The target is a bacterial pleckstrin homology domain-containing protein from Rhodoluna, or possibly one domain of it.

Target sequence: MAQIELTQTHMLIKLTRGEKIFGLHGDFKIPAALIRGAEVADKDVWKTFGLRLPGTSIPTLLAYGSYLRFGKTGGWTFALWRSNQPAITLTLATSATQRYKRLVISTDNAQALADEINDALVAC

Starting minibinder: DYIYVDKDGNMYGYDYDITFTFISQDGNTWKFTFTKDGKTYLATFKEVDEDDDYYYVKVEIKQIN

Predicted starting complex, target first:
């Protein structure tokens, strides 16, 4: 499973080898200033991903890769999502070097991790 | 053909089974390619209109090989 670590300056998201291969993406290193929030994802979150880019997908069951939504509320999403696991949704600001507005990552401790991230944002 | 985007950001009118390779964005025009049955297509998406309920994206698909 992907490992999520928040430091004073950045968030590290370390993907397993399989996640990198099937999601066509390496580890994330995200400046802490770009993190806007975290929440436990709805079980239907996959319906909100949008257009599918290269990666691995089994509709309704699994989504590994990049997705795009159009419109003012749209943007790039990266998913490491499985229907049989809880997931965390991370909301991000974009920059010249970081395009994703949203990361959706399956993890067994989604609620605890979301609370930890949000508590860190309030302390800043 | 059109893709409809509601106020919550949900998109309708696209095929979940298609995988799109991003080519470019020029203003409100987005270009992608995809392969289906050994053929390659250019998909052009144009963000063309908005009303109180939906955001509208026009879809044009052209075989390129």
């Amino acid at each position: 499973m992907a490992q999520i670590e928040l430091t004073q300056t950045h968030m590290l998201i370390k993907l397993t080898r399989g996640e990198k291969i099937f999601g066509l993406h390496g580890d994330f290193k995200i400046p802490a200033a770009l993190i806007r929030g975290a929440e436990v994802a709805d079980k239907d979150v996959w319906k909100t991903f949008g257009l599918r880019l290269p990666g691995t997908s089994i509709p309704t069951l699994l989504a590994y890769g990049s997705y795009l939504r159009f419109g003012k509320t749209g943007g790039w999403t990266f998913a490491l999502w499985r229907s049989n696991q809880p997931a965390i949704t991370l909301t991000l600001a974009t920059s010249a070097t970081q395009r994703y507005k949203r990361l959706v990552i399956s993890t067994d401790n989604a609620q605890a991790l979301a609370d930890e991230i949000n508590d860190a944002l309030v302390a800043c | 053909d059109y893709i409809y985007v509601d106020k919550d950001g949900n998109m309708y009118g696209y095929d979940y089974d298609i995988t799109f390779t991003f080519i470019s964005q020029d203003g409100n025009t987005w270009k992608f390619t995809f392969t289906k049955d050994g053929k390659t297509y250019l998909a052009t998406f144009k963000e063309v209109d908005e009303d109180d309920d939906y955001y509208y994206v026009k879809v044009e698909i052209k075989q390129i090989n």

All structures and outcomes here are computed, not measured, with each design judged at its predicted binding interface.

What does Thr19His do to the binder? Thr19, in a loop, hydrogen-bonds to the target's Arg52 and rests against its Leu53 and Pro54. The variant ranks far worse than the starting design, and the prediction cannot place it reliably on the target. A histidine ring is probably too bulky for the spot threonine fills.

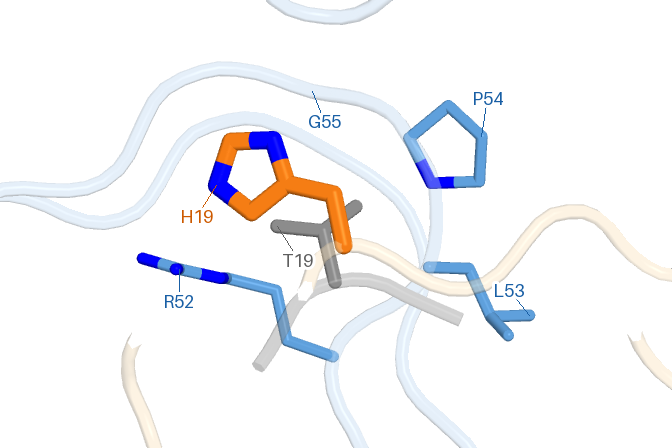
Thr19His beside the target's Arg52, Leu53, Pro54 and Gly55, with the old side chain gray, the new one orange and target residues blue. The close-ups each come from a single predicted structure, whose polar contacts are dashed; only those that persist from model to model count as bonds in the text.

How do Asp8Asn and Phe20Met fare together? Both are loop mutations: Asp8 only grazes the target's Arg69, while Phe20 lies against its Leu51 and forms a backbone-to-backbone hydrogen bond with its Arg52. Predicted affinity is lower. Met20 keeps both interactions and Asn8 stays peripheral. Small contacts appear elsewhere, but the binder's Met11 loses touch with target Leu51. Losing the aromatic ring may matter, though neither mutation is tested alone.

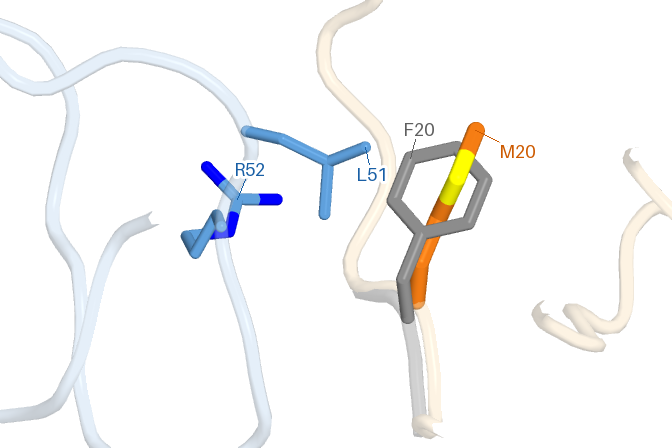
Phe20Met with the target's Leu51 and Arg52.

What happens with Glu50Val? Glu50, on the binder's fifth strand, forms a salt bridge with the target's Lys72. This variant comes out ahead in the prediction and becomes the incumbent, the best design so far. Val50 makes no steady contact, but the binder's Asp49 takes over the salt bridge and its Glu47 gains a hydrogen bond to the backbone of target Gly71. Valine suits strands and may help position these neighbors.

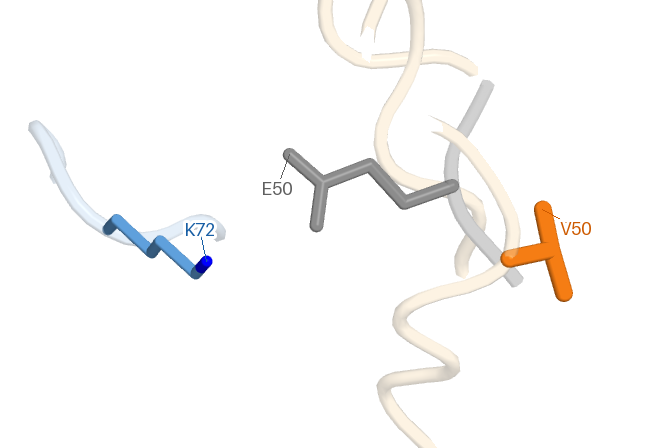
Glu50Val with the target's Lys72.

What about Met11Val with Trp30Phe? Met11, on the second strand, touches the target's Gly50, Leu51, Arg69 and Phe70, while Trp30, on the fourth, meets its Leu68, Phe70 and Trp76. The pair is far inferior by the score, with no dependable binding arrangement. Both replacements are smaller, so they may leave gaps against this hydrophobic surface.

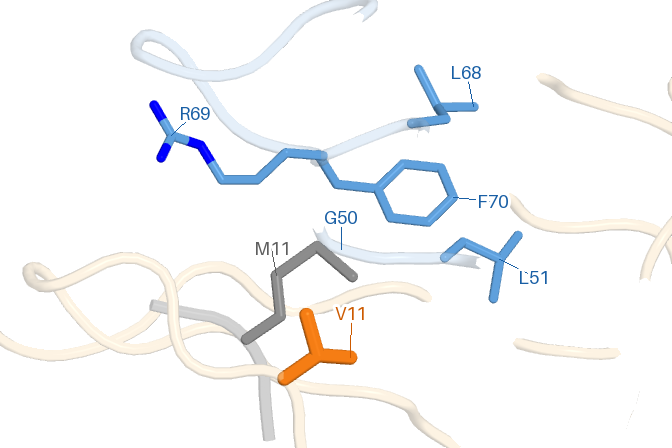
Met11Val with the target's Gly50, Leu51, Leu68, Arg69 and Phe70.

How does the binder respond to Phe32His? Phe32, on the fourth strand, sits against the target's Leu51 and Leu68. The variant is predicted to bind far worse, and its placement becomes uncertain. Histidine keeps a ring but adds polar nitrogens, which leucine side chains cannot hydrogen-bond to. Burying them is probably costly.

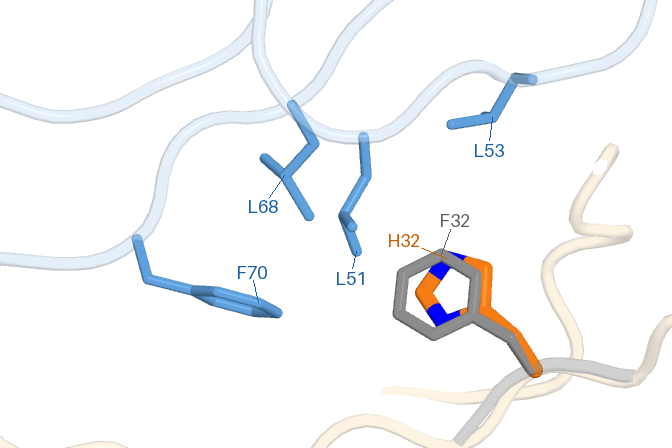
Phe32His, laid onto the earlier design's pose, with the target's Leu51, Leu53, Leu68 and Phe70.

And if Met11Val is paired with Trp30Tyr? The original residues together cover the target's Gly50, Leu51, Leu68, Arg69, Phe70 and Trp76. This combination falls far behind in the prediction, again without a reliable pose. Valine's short reach could explain both paired variants, but each also removes the tryptophan, so the cause stays unresolved.

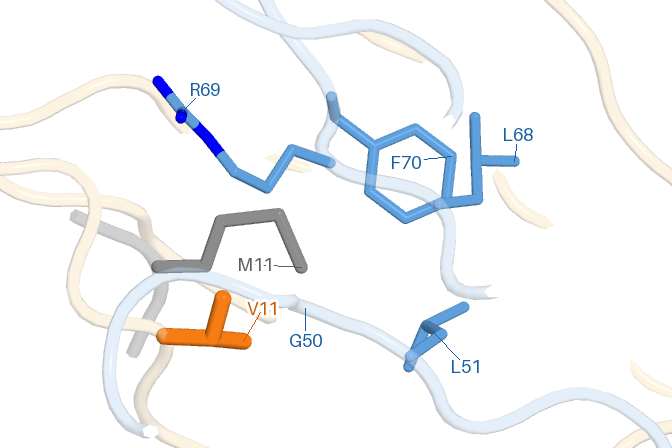
Met11Val with the target's Gly50, Leu51, Leu68, Arg69 and Phe70.

What comes of Phe20Tyr? Phe20 contributes a ring against the target's Leu51 and a backbone hydrogen bond with its Arg52. Predicted affinity is higher, and Tyr20 joins Val50 in the incumbent. The contacts are unchanged, so they do not explain the gain. One possibility is that the added hydroxyl suits a partly exposed ring.

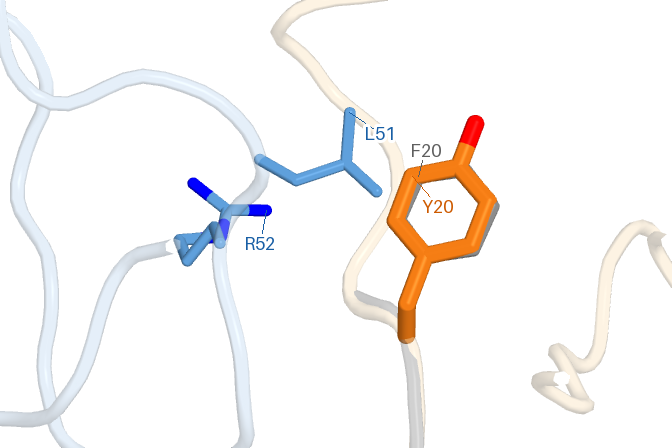
Phe20Tyr with the target's Leu51 and Arg52.

What is the effect of Glu47Leu? Glu47, on the fifth strand, leans on the target's Phe70 and hydrogen-bonds to the backbone of its Gly71. The variant ranks worse. Leu47 has no lasting target contact, although the binder's Phe32 now reaches Phe70. Leucine's side chain cannot make the hydrogen bond, which likely accounts for some of the drop.

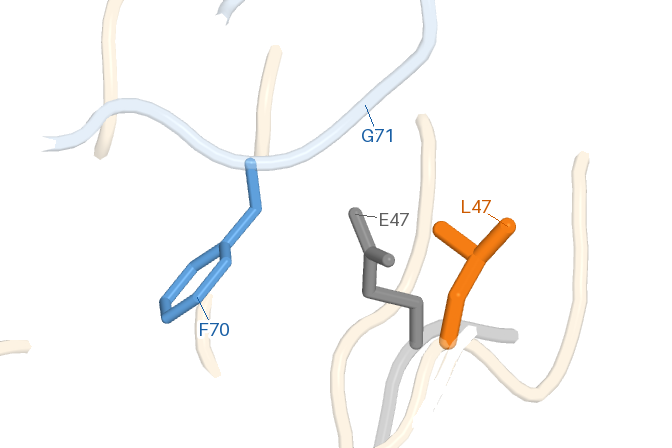
Glu47Leu with the target's Phe70 and Gly71.

Where do Asn10Pro and Tyr55Val leave the design? Asn10, on the second strand, brushes the target's Thr48 and Arg69, and Tyr55, on the sixth, lies over its Gly71 and Lys72. The result is inferior by the score. Pro10 touches target Lys47 and the binder's Asp6 gains a backbone hydrogen bond to target Arg69, but Val55 reaches only Gly71. Either the lost coverage or a proline disturbing the strand could be responsible.

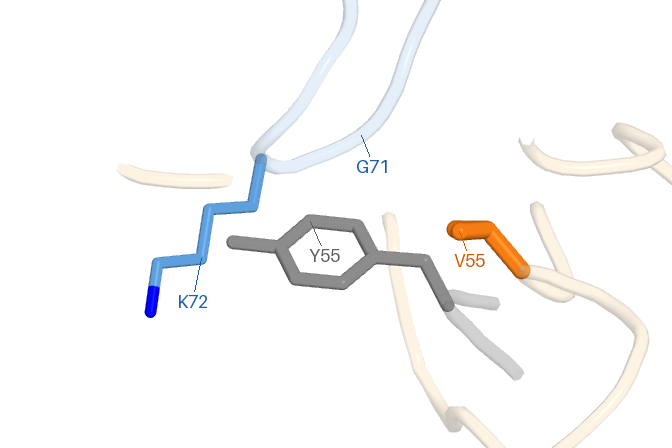
Tyr55Val with the target's Gly71 and Lys72.

What does Ile18Tyr bring? Ile18 is a loop residue with only a glancing contact to the target's Arg52. The variant is predicted to bind worse. Tyr18 is just as marginal at the interface, so the contacts offer no explanation; the larger ring may alter the loop's shape.

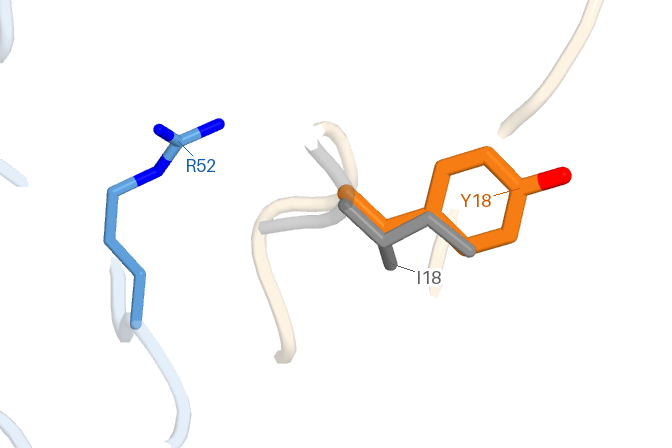
Ile18Tyr with the target's Arg52.

How does Thr19Asp compare with the incumbent? Thr19 combines a hydrogen bond to the target's Arg52 with close contact to its Leu53 and Pro54. Predicted affinity is lower. Asp19 forms a salt bridge with Arg52 but gives up the other two residues. Threonine's polar hydroxyl and nonpolar methyl apparently fit this mixed site better than a charge does.

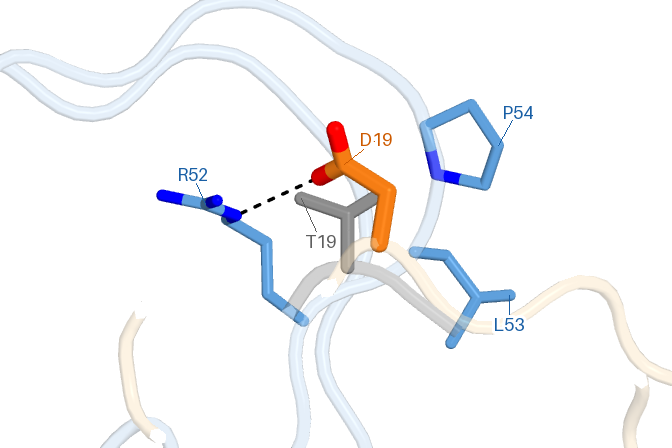
Thr19Asp with the target's Arg52, Leu53 and Pro54.

What follows from Asp49Glu? In the current incumbent, Asp49 on the fifth strand no longer holds a steady target contact. The variant ranks about the same and is not kept. The longer Glu49 does form a salt bridge with the target's Lys72, but exposed charge pairs often add little, because water already stabilizes both partners.

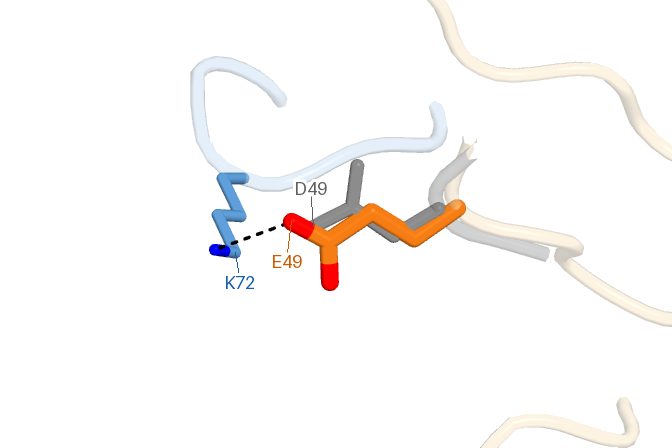
Asp49Glu with the target's Lys72.

What happens when the mutation is Phe45Ile? Phe45, on the fifth strand, spans the target's Leu51 and Phe70. The variant comes out far behind in the prediction. Ile45 touches only Phe70, and the binder also loses the hydrogen bond from Glu47 to target Gly71 and the contact from Tyr55 to target Lys72. Being hydrophobic seems insufficient here: the ring's reach may keep this whole side seated.

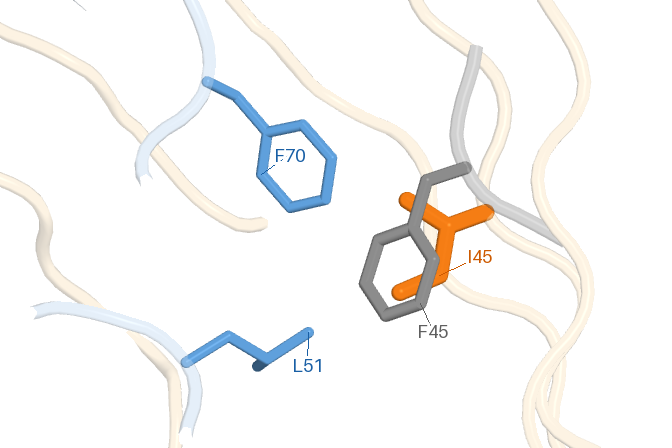
Phe45Ile with the target's Leu51 and Phe70.

How does Asp8Thr turn out? Asp8 sits in a loop at the fringe of the target's Arg69 and Thr73. Predicted affinity is essentially unchanged, so the incumbent stands. Thr8 skims the same residues, suggesting that the negative charge here contributes little.

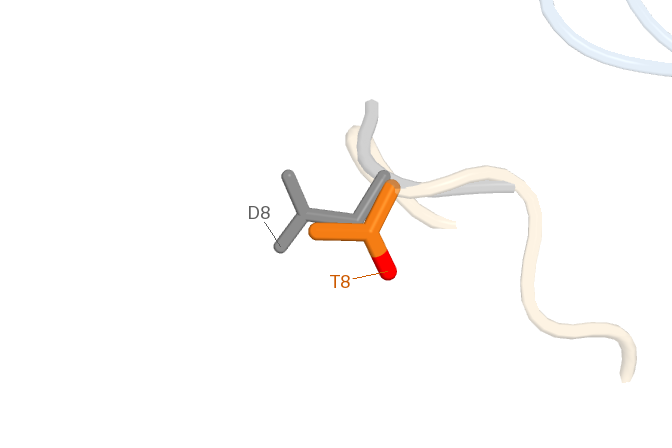
Asp8Thr, with no target residue close enough to be drawn.

What do Phe32Leu and Val50Glu do in combination? Phe32 contacts the target's Leu51 and Leu68, while Val50 has no steady partner. The variant is superior by the score, and both mutations are carried forward. Leu32 touches only Leu68, and the restored Glu50 does not regain its salt bridge, so no new contact explains the gain. Unlike histidine, leucine keeps position 32 nonpolar and may fit more comfortably, but neither mutation can be credited alone.

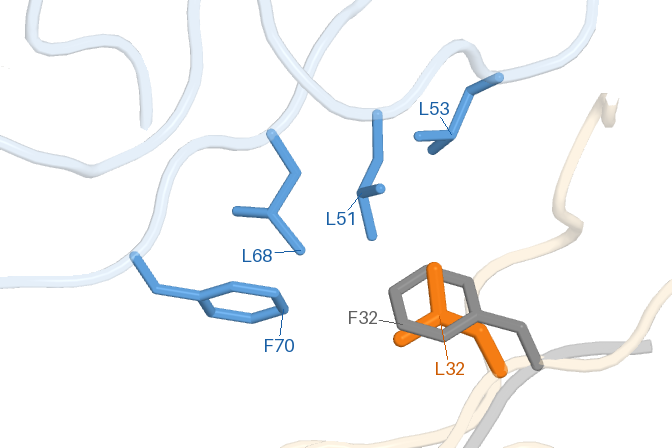
Phe32Leu with the target's Leu51, Leu53, Leu68 and Phe70.

What about two methionines, Tyr14Met and Trp30Met? Tyr14, in a loop, covers the target's Gly50 and Leu51 and hydrogen-bonds to the Gly50 backbone; Trp30 meets its Leu68, Phe70 and Trp76. Predicted affinity is far lower. Met14 lacks the hydrogen bond and Met30 misses Trp76. The binder's Tyr16 and Phe22 find new contacts, but its Met11 loses target Leu51 and its Leu32 loses target Leu68. Flexible chains probably support this packing less well than rigid rings, though the two effects cannot be separated.

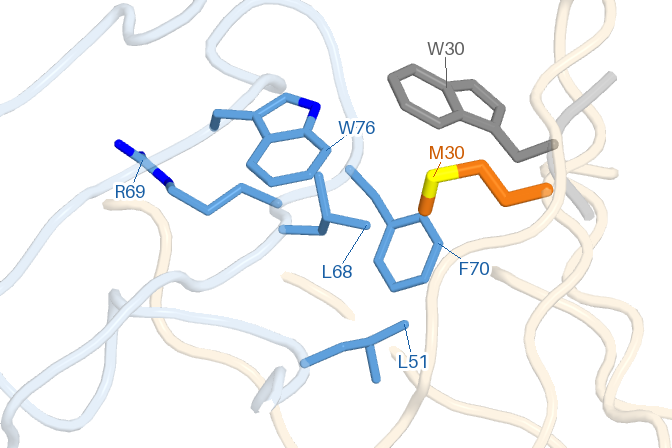
Trp30Met with the target's Leu51, Leu68, Arg69, Phe70 and Trp76.

How do Thr19Ser and Tyr20Phe perform? Thr19 engages the target's Arg52, Leu53 and Pro54, while Tyr20 lies against its Leu51 and bonds to the Arg52 backbone. The variant ranks far worse. Phe20 keeps its contacts, but Ser19 only brushes its partners, and the binder's Trp30 loses target Trp76. Removing threonine's methyl may loosen the loop, and undoing the earlier tyrosine gain may add to the cost.

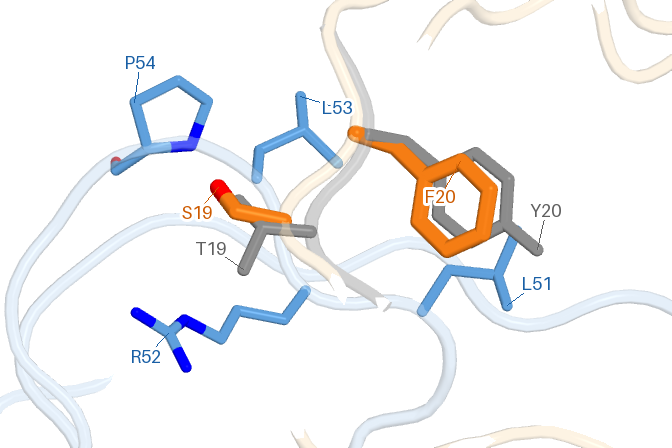
Tyr20Phe and Thr19Ser with the target's Leu51, Arg52, Leu53 and Pro54.

The best design overall differs from the start by Phe20Tyr and Phe32Leu, with position 50 back at glutamate. It is predicted to bind far better than the starting design, through a confidently modeled interface.

Final sequence: DYIYVDKDGNMYGYDYDITYTFISQDGNTWKLTFTKDGKTYLATFKEVDEDDDYYYVKVEIKQIN

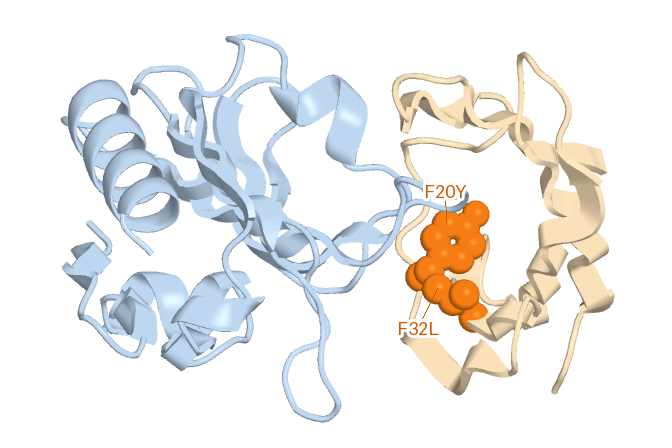
The final complex, with the target pale blue, the binder pale orange and the side chains that differ from the start as orange spheres.

For this target, the predictions favor broad nonpolar coverage of Leu51, Leu68, Phe70 and Trp76. On the binder, that means an aromatic ring at Phe45 and a nonpolar residue such as leucine at 32. They also favor keeping Met11, Tyr14, Trp30 and Tyr55, although these were changed only in paired mutations. The binder's Val5, Phe22 and Val57 complete the surface but were never varied.

Along the target's loop from Gly50 to Pro54, the predictions favor hydrogen bonds backed by close packing. The binder's Tyr14 bonds to Gly50, and its Asp17, Thr19 and Tyr20 bond to Arg52. Threonine is the preferred residue tried at 19, and tyrosine at 20.

The changes to avoid are shrinking the binder's large contact residues other than Phe32, placing a polar ring against the target's leucines, and adding bulk at binder positions 18 or 19. Salt bridges are a poor guide to predicted affinity here: one to the target's Lys72 adds nothing evident, and one to its Arg52 does not make up for lost packing.